Scientist: The target is a DUF669 domain-containing protein from Bacillota, possibly just one domain of it: MAIDFDKIDRSVDLKGLQADVEDAKKNGGGDFPTIPAGKYEVKLESMEIKGTKADPNRPMLAVSFKILSGEFKNQRLFMNRVLYGTKNDKNMIASAMGFLEKLDSGVPVSFTSYKQFSQLVLDVAEAIDGNLEYAVDYDDSRFNSITVEEIFEVEN

The starting design is a 92-residue minibinder: SAEELVMILINNADNLAGQIPDHPALEPIFKSMPKLVDKVVDKGVSNLSKEEVDEVSRDLDVLEAALKEIGNQKAKQMLEVIKELREILGLR

Here is the predicted structure of the unmutated complex.
Amino acid sequence: MAIDFDKIDRSVDLKGLQADVEDAKKNGGGDFPTIPAGKYEVKLESMEIKGTKADPNRPMLAVSFKILSGEFKNQRLFMNRVLYGTKNDKNMIASAMGFLEKLDSGVPVSFTSYKQFSQLVLDVAEAIDGNLEYAVDYDDSRFNSITVEEIFEVEN
Amino acid sequence: SAEELVMILINNADNLAGQIPDHPALEPIFKSMPKLVDKVVDKGVSNLSKEEVDEVSRDLDVLEAALKEIGNQKAKQMLEVIKELREILGLR
């Protein structure tokens, strides 16, 4: 059955509904809003290696970006990657290193131990210190891929 | 592999907790997830007894119920991962 949109639109106070939708959007509606796949301008909000909630002793790279403009301004993009406990650890660590390199912090990226790498991630975040902004490609999938495509220095 | 699917669930659960930190359905997720990790990732599927496979099925039931209660896009993605995990493990 095809939806008769004209009939629906005639039966609704569209101006009132539009205002209510805009208010709900501003307030988050009580539910998690969906941020679609696409390109965003962001700044790094937080980055650290911490334990997963499921296992506090399992190191995970936890990254949060804040969206700087557009429809989703001030909303957050998350990327989390477990680094320990599988046959795939080497690939996950290598992927995390590649991500850190793309942030262009000026901190040399290396892995010699989980403890060393944990401090390195903090050093990268500190070196950036809000002075860089990024254009990222966000893949809203079960992989939560965030790919840095461009880097901008913040002007005073 | 089953191990990789559980890692995807772990990553997405932490993402979800960041997005909706006060949602009460997070509690059963993080109560059940460590049991799933212990059996599937740490012990390994090939080392599970029949009873432990049944426990995995029950742990997945708890996750599914909580994710259905949340119902947002991330939760729906995690439900699809659980469906794939059940298929690999030969569960219903």

How does it sit on the target?

Colleague: The structures and binding effects discussed here are all predicted, not measured. Binder helix 1 supplies much of the interface, running past target T52, K53, V82 and F143. Helix 2 lies against the target loop from K53 to R58, and helix 4 meets the target loop from D140 to N144. This design is our initial baseline.

Scientist: Binder D14 rests against target T52, K53 and M60 and hydrogen-bonds to the K53 backbone, while binder V81 touches target R142. Weaker or stronger: the binder with D14E and V81A?

Colleague: Neither, by prediction, so the baseline stays. E14 keeps the backbone bond and trades target T52 for N80, while A81 only grazes R142. Binder A17 and M33 lose their packing, but the pair seems tolerated.

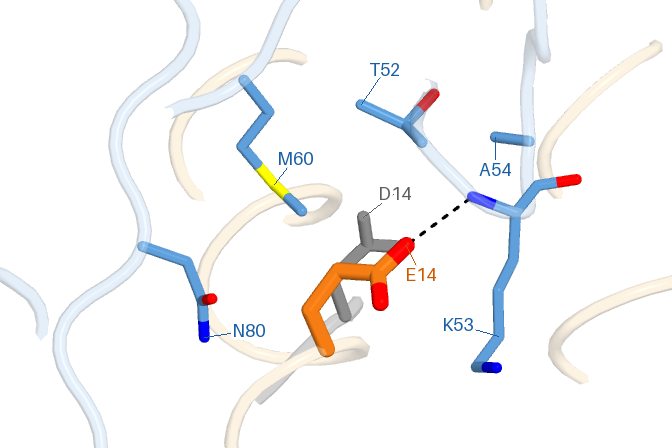
D14E near target T52, K53, M60 and N80, with the old side chain gray, the new one orange and target residues blue. The close-ups each come from a single predicted structure, whose polar contacts are dashed; some don't hold up in repeat predictions, and the text doesn't count them.

Scientist: Would D14L, at that same spot beside target K53, be preferred over the baseline for engaging the target?

Colleague: No, the baseline is predicted to bind far better. The mutant has no reliable pose. Since glutamate was tolerated, the site probably favors an acid near the positive K53.

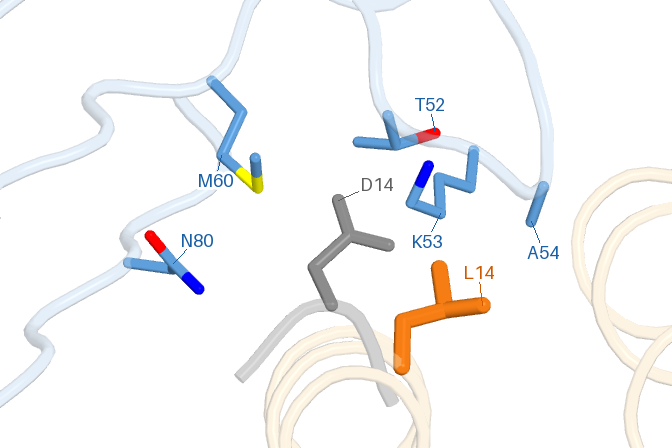
D14L overlaid on the earlier design's pose, with target T52, K53 and M60.

Scientist: Binder D42 forms a salt bridge with target R58 but sits near the like-charged target D55. Would D42N bind weaker than the baseline, or stronger?

Colleague: Weaker, the predictions say, and its placement is uncertain. Losing the salt bridge may cost more than easing the repulsion gains.

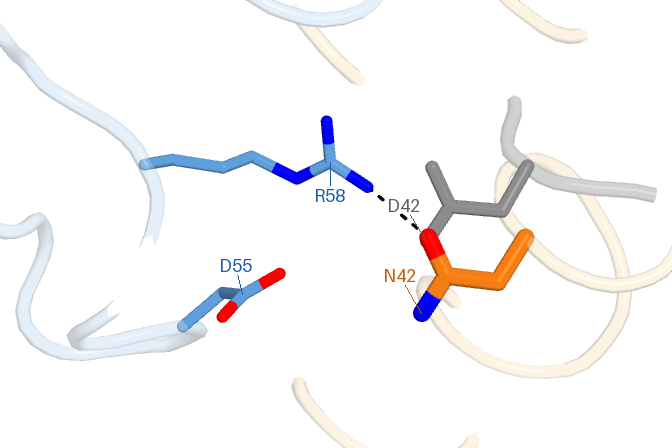
D42N beside target D55 and R58.

Scientist: Binder P34 touches target A54, and binder E84 pairs with target R142. Weaker or stronger: the binder with P34Y and E84L?

Colleague: Far weaker in the predictions, with no dependable pose. Tyrosine could crowd the loop and leucine cannot form a salt bridge, but either replacement might be responsible.

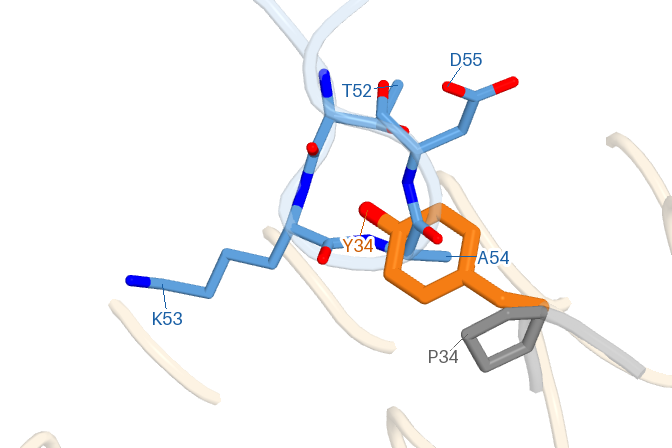
P34Y overlaid on the earlier design's pose, with target T52, K53, A54 and D55.

Scientist: Binder K74 hydrogen-bonds to target N144 and the S141 backbone. Binder Q77 bonds to the target D140 backbone and touches S141. Would a mutant with K74I and Q77N be preferred over the baseline?

Colleague: Yes, it is predicted to bind better and becomes the baseline. I74 gives up lysine's bonds and just brushes target T34. N77 bonds to the backbones of both D140 and S141 and lies against S141 and R142. The shorter amide may fit this target loop more closely, though the two effects cannot be separated.

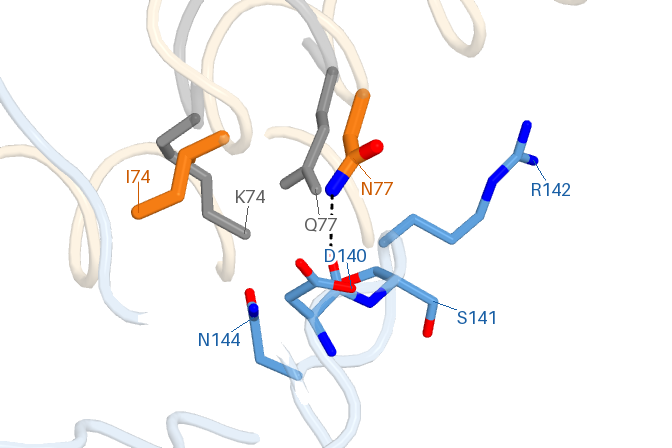
Q77N and K74I with target D140, S141, R142 and N144.

Scientist: N77D turns that backbone-bonding amide into an acid. Would it bind weaker than the baseline, or stronger?

Colleague: Weaker, as modelled. D77 still touches target R142 but loses both backbone bonds. Aspartate's side chain cannot donate hydrogen bonds as asparagine's does, and target D140 may repel it.

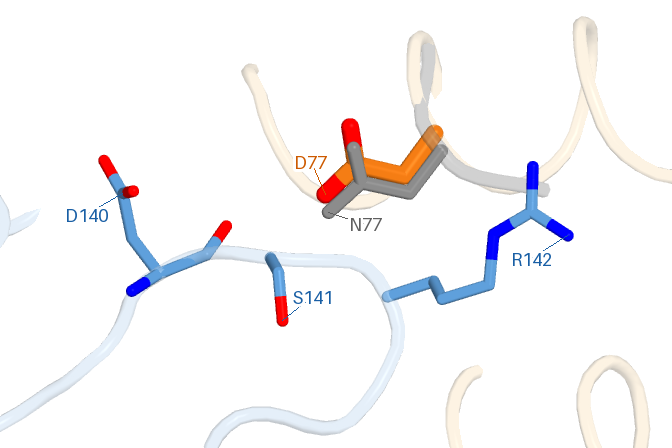
N77D with target D140, S141 and R142.

Scientist: Binder I10 lies against target T52 and V82. Weaker or stronger: the binder with I10T?

Colleague: Stronger by prediction, so I10T is carried forward. T10 keeps the T52 contact, while binder M7 loses target G85 and binder N77 loses its packing against target S141. These contacts don't explain the gain.

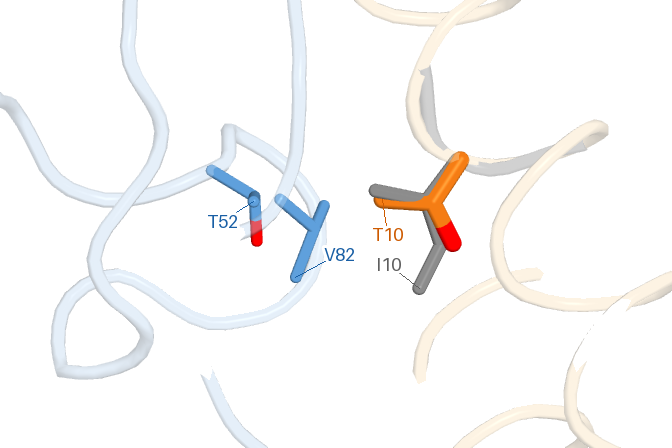
I10T with target T52 and V82.

Scientist: T10A trims that threonine beside target T52. Would it be preferred over the baseline?

Colleague: No, the baseline is expected to bind far better. A10 makes no lasting contact, and binder N11 loses its packing against target N80. Alanine is probably too short to reach the surface that threonine and isoleucine both touch.

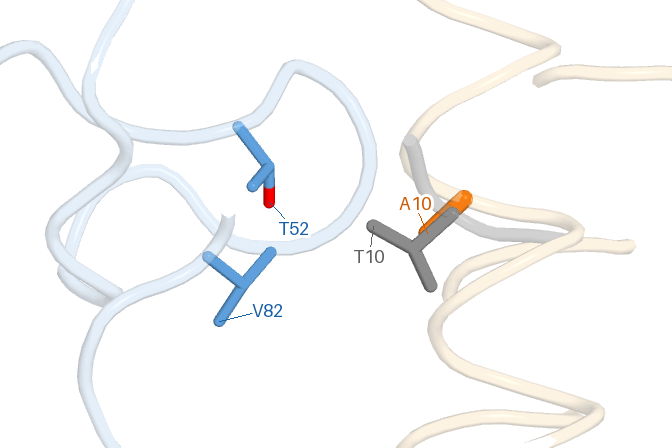
T10A with target T52 and V82.

Scientist: Binder M33 now only grazes target A54. Would M33R bind weaker than the baseline, or stronger?

Colleague: Much weaker in the predictions, with no trustworthy pose. So slight an original contact doesn't account for a loss that large.

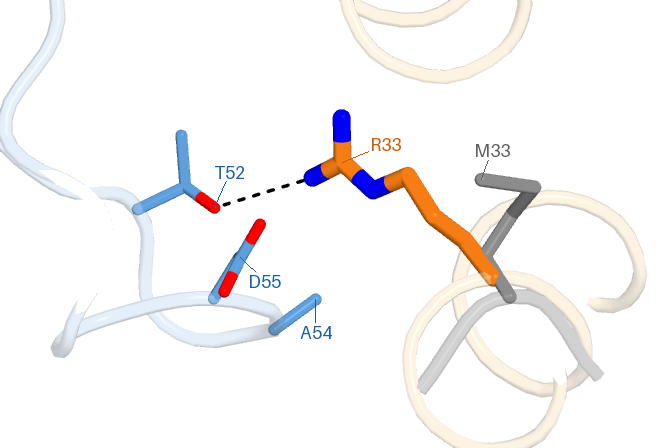
M33R with target T52, A54 and D55.

Scientist: Take the opposite charge at that spot by target A54. Weaker or stronger: the binder with M33E?

Colleague: Weaker, as computed. E33 still skims A54. With both charges disfavored, methionine's nonpolar character may matter, perhaps for the binder's own packing.

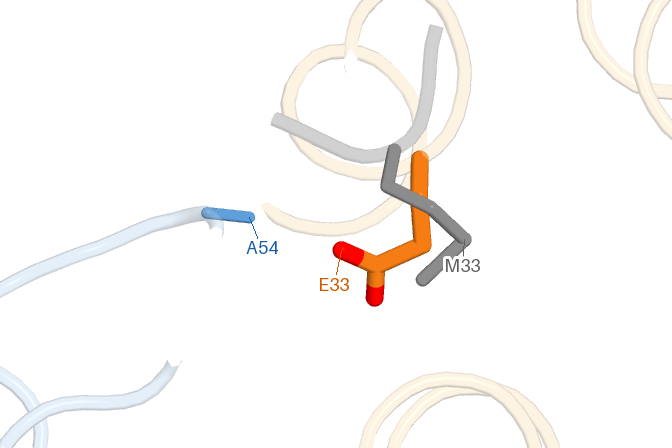
M33E beside target A54.

Scientist: Binder V81 leans on target R142. Would V81Q be preferred over the baseline for engaging the target?

Colleague: No, predicted binding is far better for the baseline. Q81 gains a hydrogen bond to the R142 backbone, but binder I8 loses R142 and binder N15 loses a bond to target N144. Alanine was tolerated here alongside D14E, so a longer polar side chain may disturb a site suited to small nonpolar ones.

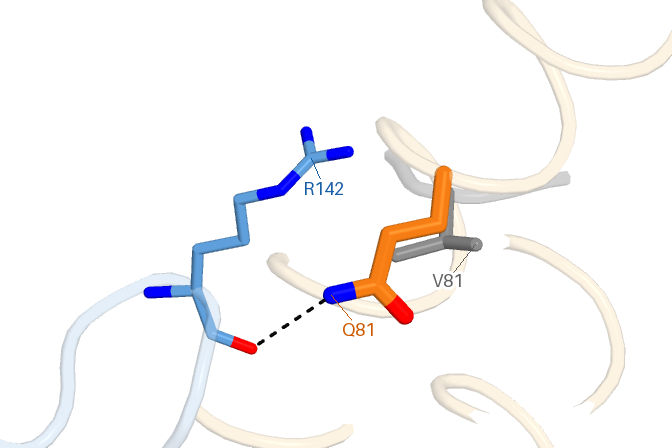
V81Q beside target R142.

Scientist: Binder I8 contacts target R142 and F143, and binder E84 has its salt bridge to R142. Would a mutant with I8V and E84R bind weaker than the baseline, or stronger?

Colleague: Far weaker, by prediction. V8 keeps only F143, and R84 finds no stable partner. Binder N12 and N77 also lose contacts with R142. A shorter side chain and a reversed charge could each loosen the hold on that arginine.

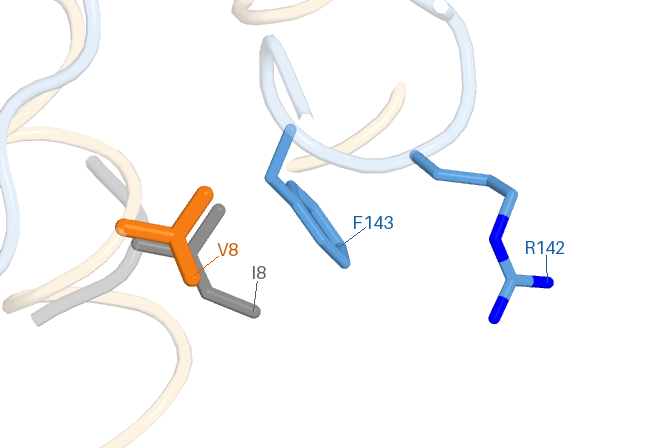
I8V with target R142 and F143.

Scientist: Binder G18 scarcely reaches target F78. Weaker or stronger: the binder with G18D?

Colleague: Stronger in the predictions, and G18D joins the baseline. D18 settles against F78 and hydrogen-bonds to target N80, although binder N15 loses its bond to target N144. The side chain likely uses surface that glycine left empty, and it may also steady the helix.

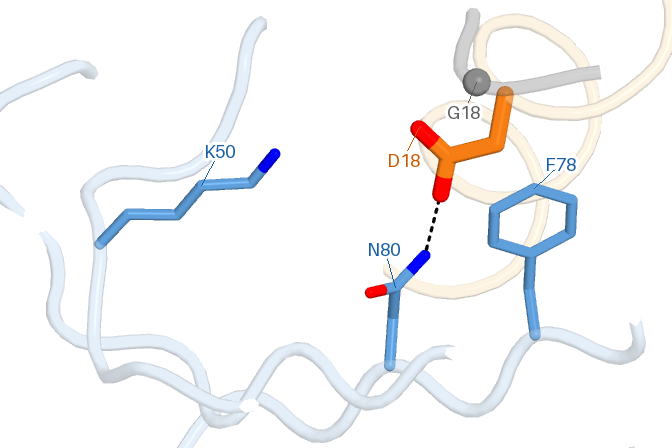
G18D with target K50, F78 and N80.

Scientist: In this baseline, binder N77 still bonds to the target D140 and S141 backbones. Would N77D be preferred here?

Colleague: No, the baseline is computed to bind far better. D77 bonds to the target R142 backbone instead, and binder T10, N11 and Q19 lose packing against target V82, N80 and F78, respectively. Both backgrounds suggest that this position needs a hydrogen-bond donor.

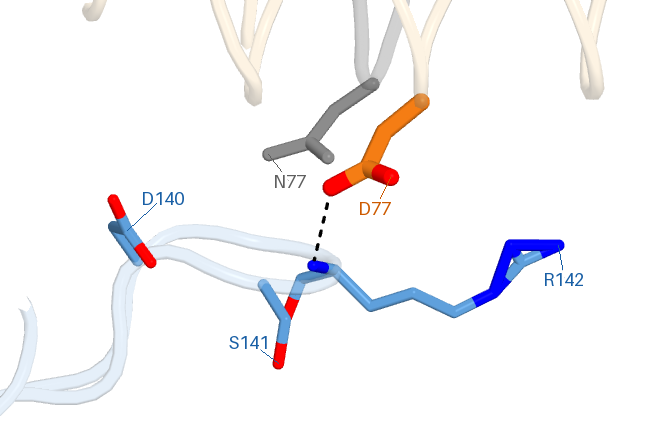
N77D near target D140, S141 and R142.

Scientist: Binder H23 brushes target N27 and G28, as binder M33 does target A54. Would a mutant with H23N and M33Q bind weaker than the baseline, or stronger?

Colleague: Weaker is the prediction. N23 grazes target D31, and Q33 still grazes A54. Binder I20 loses target F32, and binder N72 and I74 lose target T34. That fits a preference for methionine at 33, but H23N could contribute too.

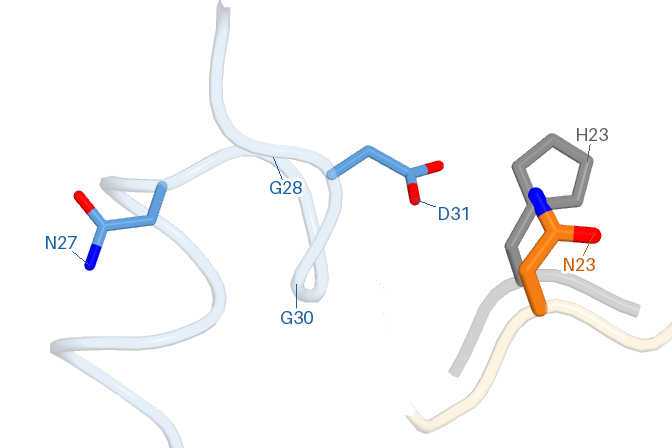
H23N with target N27, G28, G30 and D31.

Scientist: The binder's own K50, on helix 3, has no persistent target contact. Weaker or stronger: the binder with K50D?

Colleague: Neither; predicted binding is about equal, so the baseline stays. D50 also has no lasting contact, which probably explains why reversing the charge matters so little.

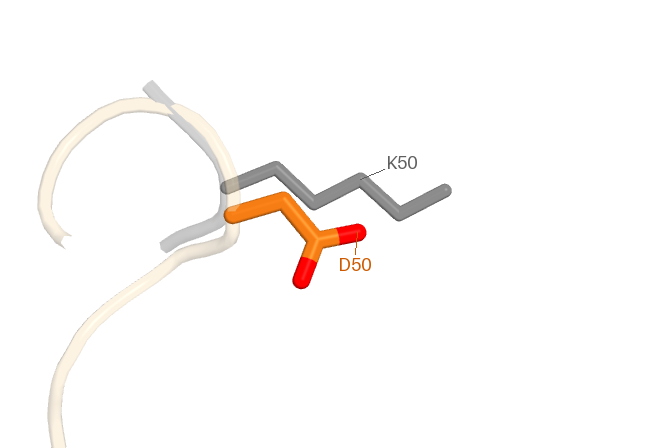
K50D on the binder, with no target residue close enough to draw.

Scientist: Binder T10 touches target T52 and V82 in this baseline, and binder Q73 touches target T34. Would a mutant with T10Q and Q73Y be preferred?

Colleague: No, the baseline is predicted to bind far better. Q10 hydrogen-bonds to T52 and trades V82 for target A54. Y73 keeps T34, touches target D140 and bonds to target Y138 and N144. Meanwhile, binder N11 and I74 lose packing against target N80 and T34, respectively. The larger side chains may gain bonds at the expense of overall fit, but neither can be singled out.

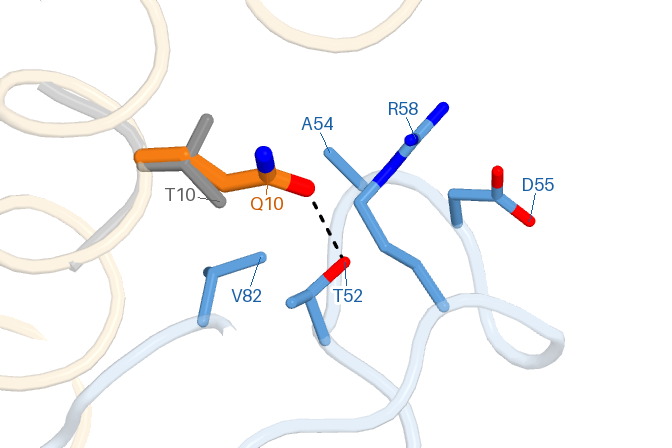
T10Q with target T52, A54, R58 and V82.

Scientist: Which design comes out best overall?

Colleague: The one carrying I10T, G18D, K74I and Q77N. It is predicted to bind far better than the starting design, with a confidently modelled interface. Its sequence is: SAEELVMILTNNADNLADQIPDHPALEPIFKSMPKLVDKVVDKGVSNLSKEEVDEVSRDLDVLEAALKEIGNQIAKNMLEVIKELREILGLR

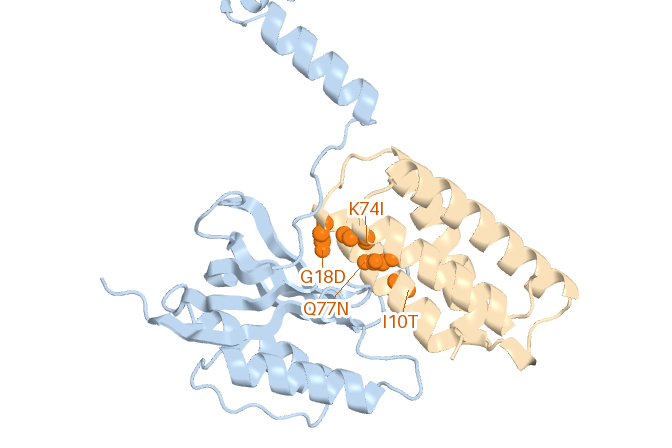
The whole final complex, with the target pale blue, the binder pale orange and the side chains that differ from the start as orange spheres.

Scientist: So what does this target want from a binder?

Colleague: On binder helix 1, the predictions favor a compact threonine at 10 against target T52 and V82, an acid at 14 beside target K53, and aspartate at 18 reaching target F78 and N80. Binder M7 and I8 supply nonpolar packing and binder N11 and N12 bond to the target backbone, though none of these was varied alone. On helix 2, methionine is favored at 33, as is an acid at 42 facing target R58.

On helix 4, the favored arrangement has asparagine at 77 bonding to the target D140 and S141 backbones, with isoleucine at 74, plus a small nonpolar residue at 81 and an acid at 84 around target R142. The evidence for 74 and 84 comes only from paired replacements.

The predictions disfavor leucine at binder position 14, alanine at 10, either charge at 33, neutralizing 42, aspartate at 77 and glutamine at 81. They also caution against adding hydrogen bonds with larger side chains when the surrounding packing is lost in exchange.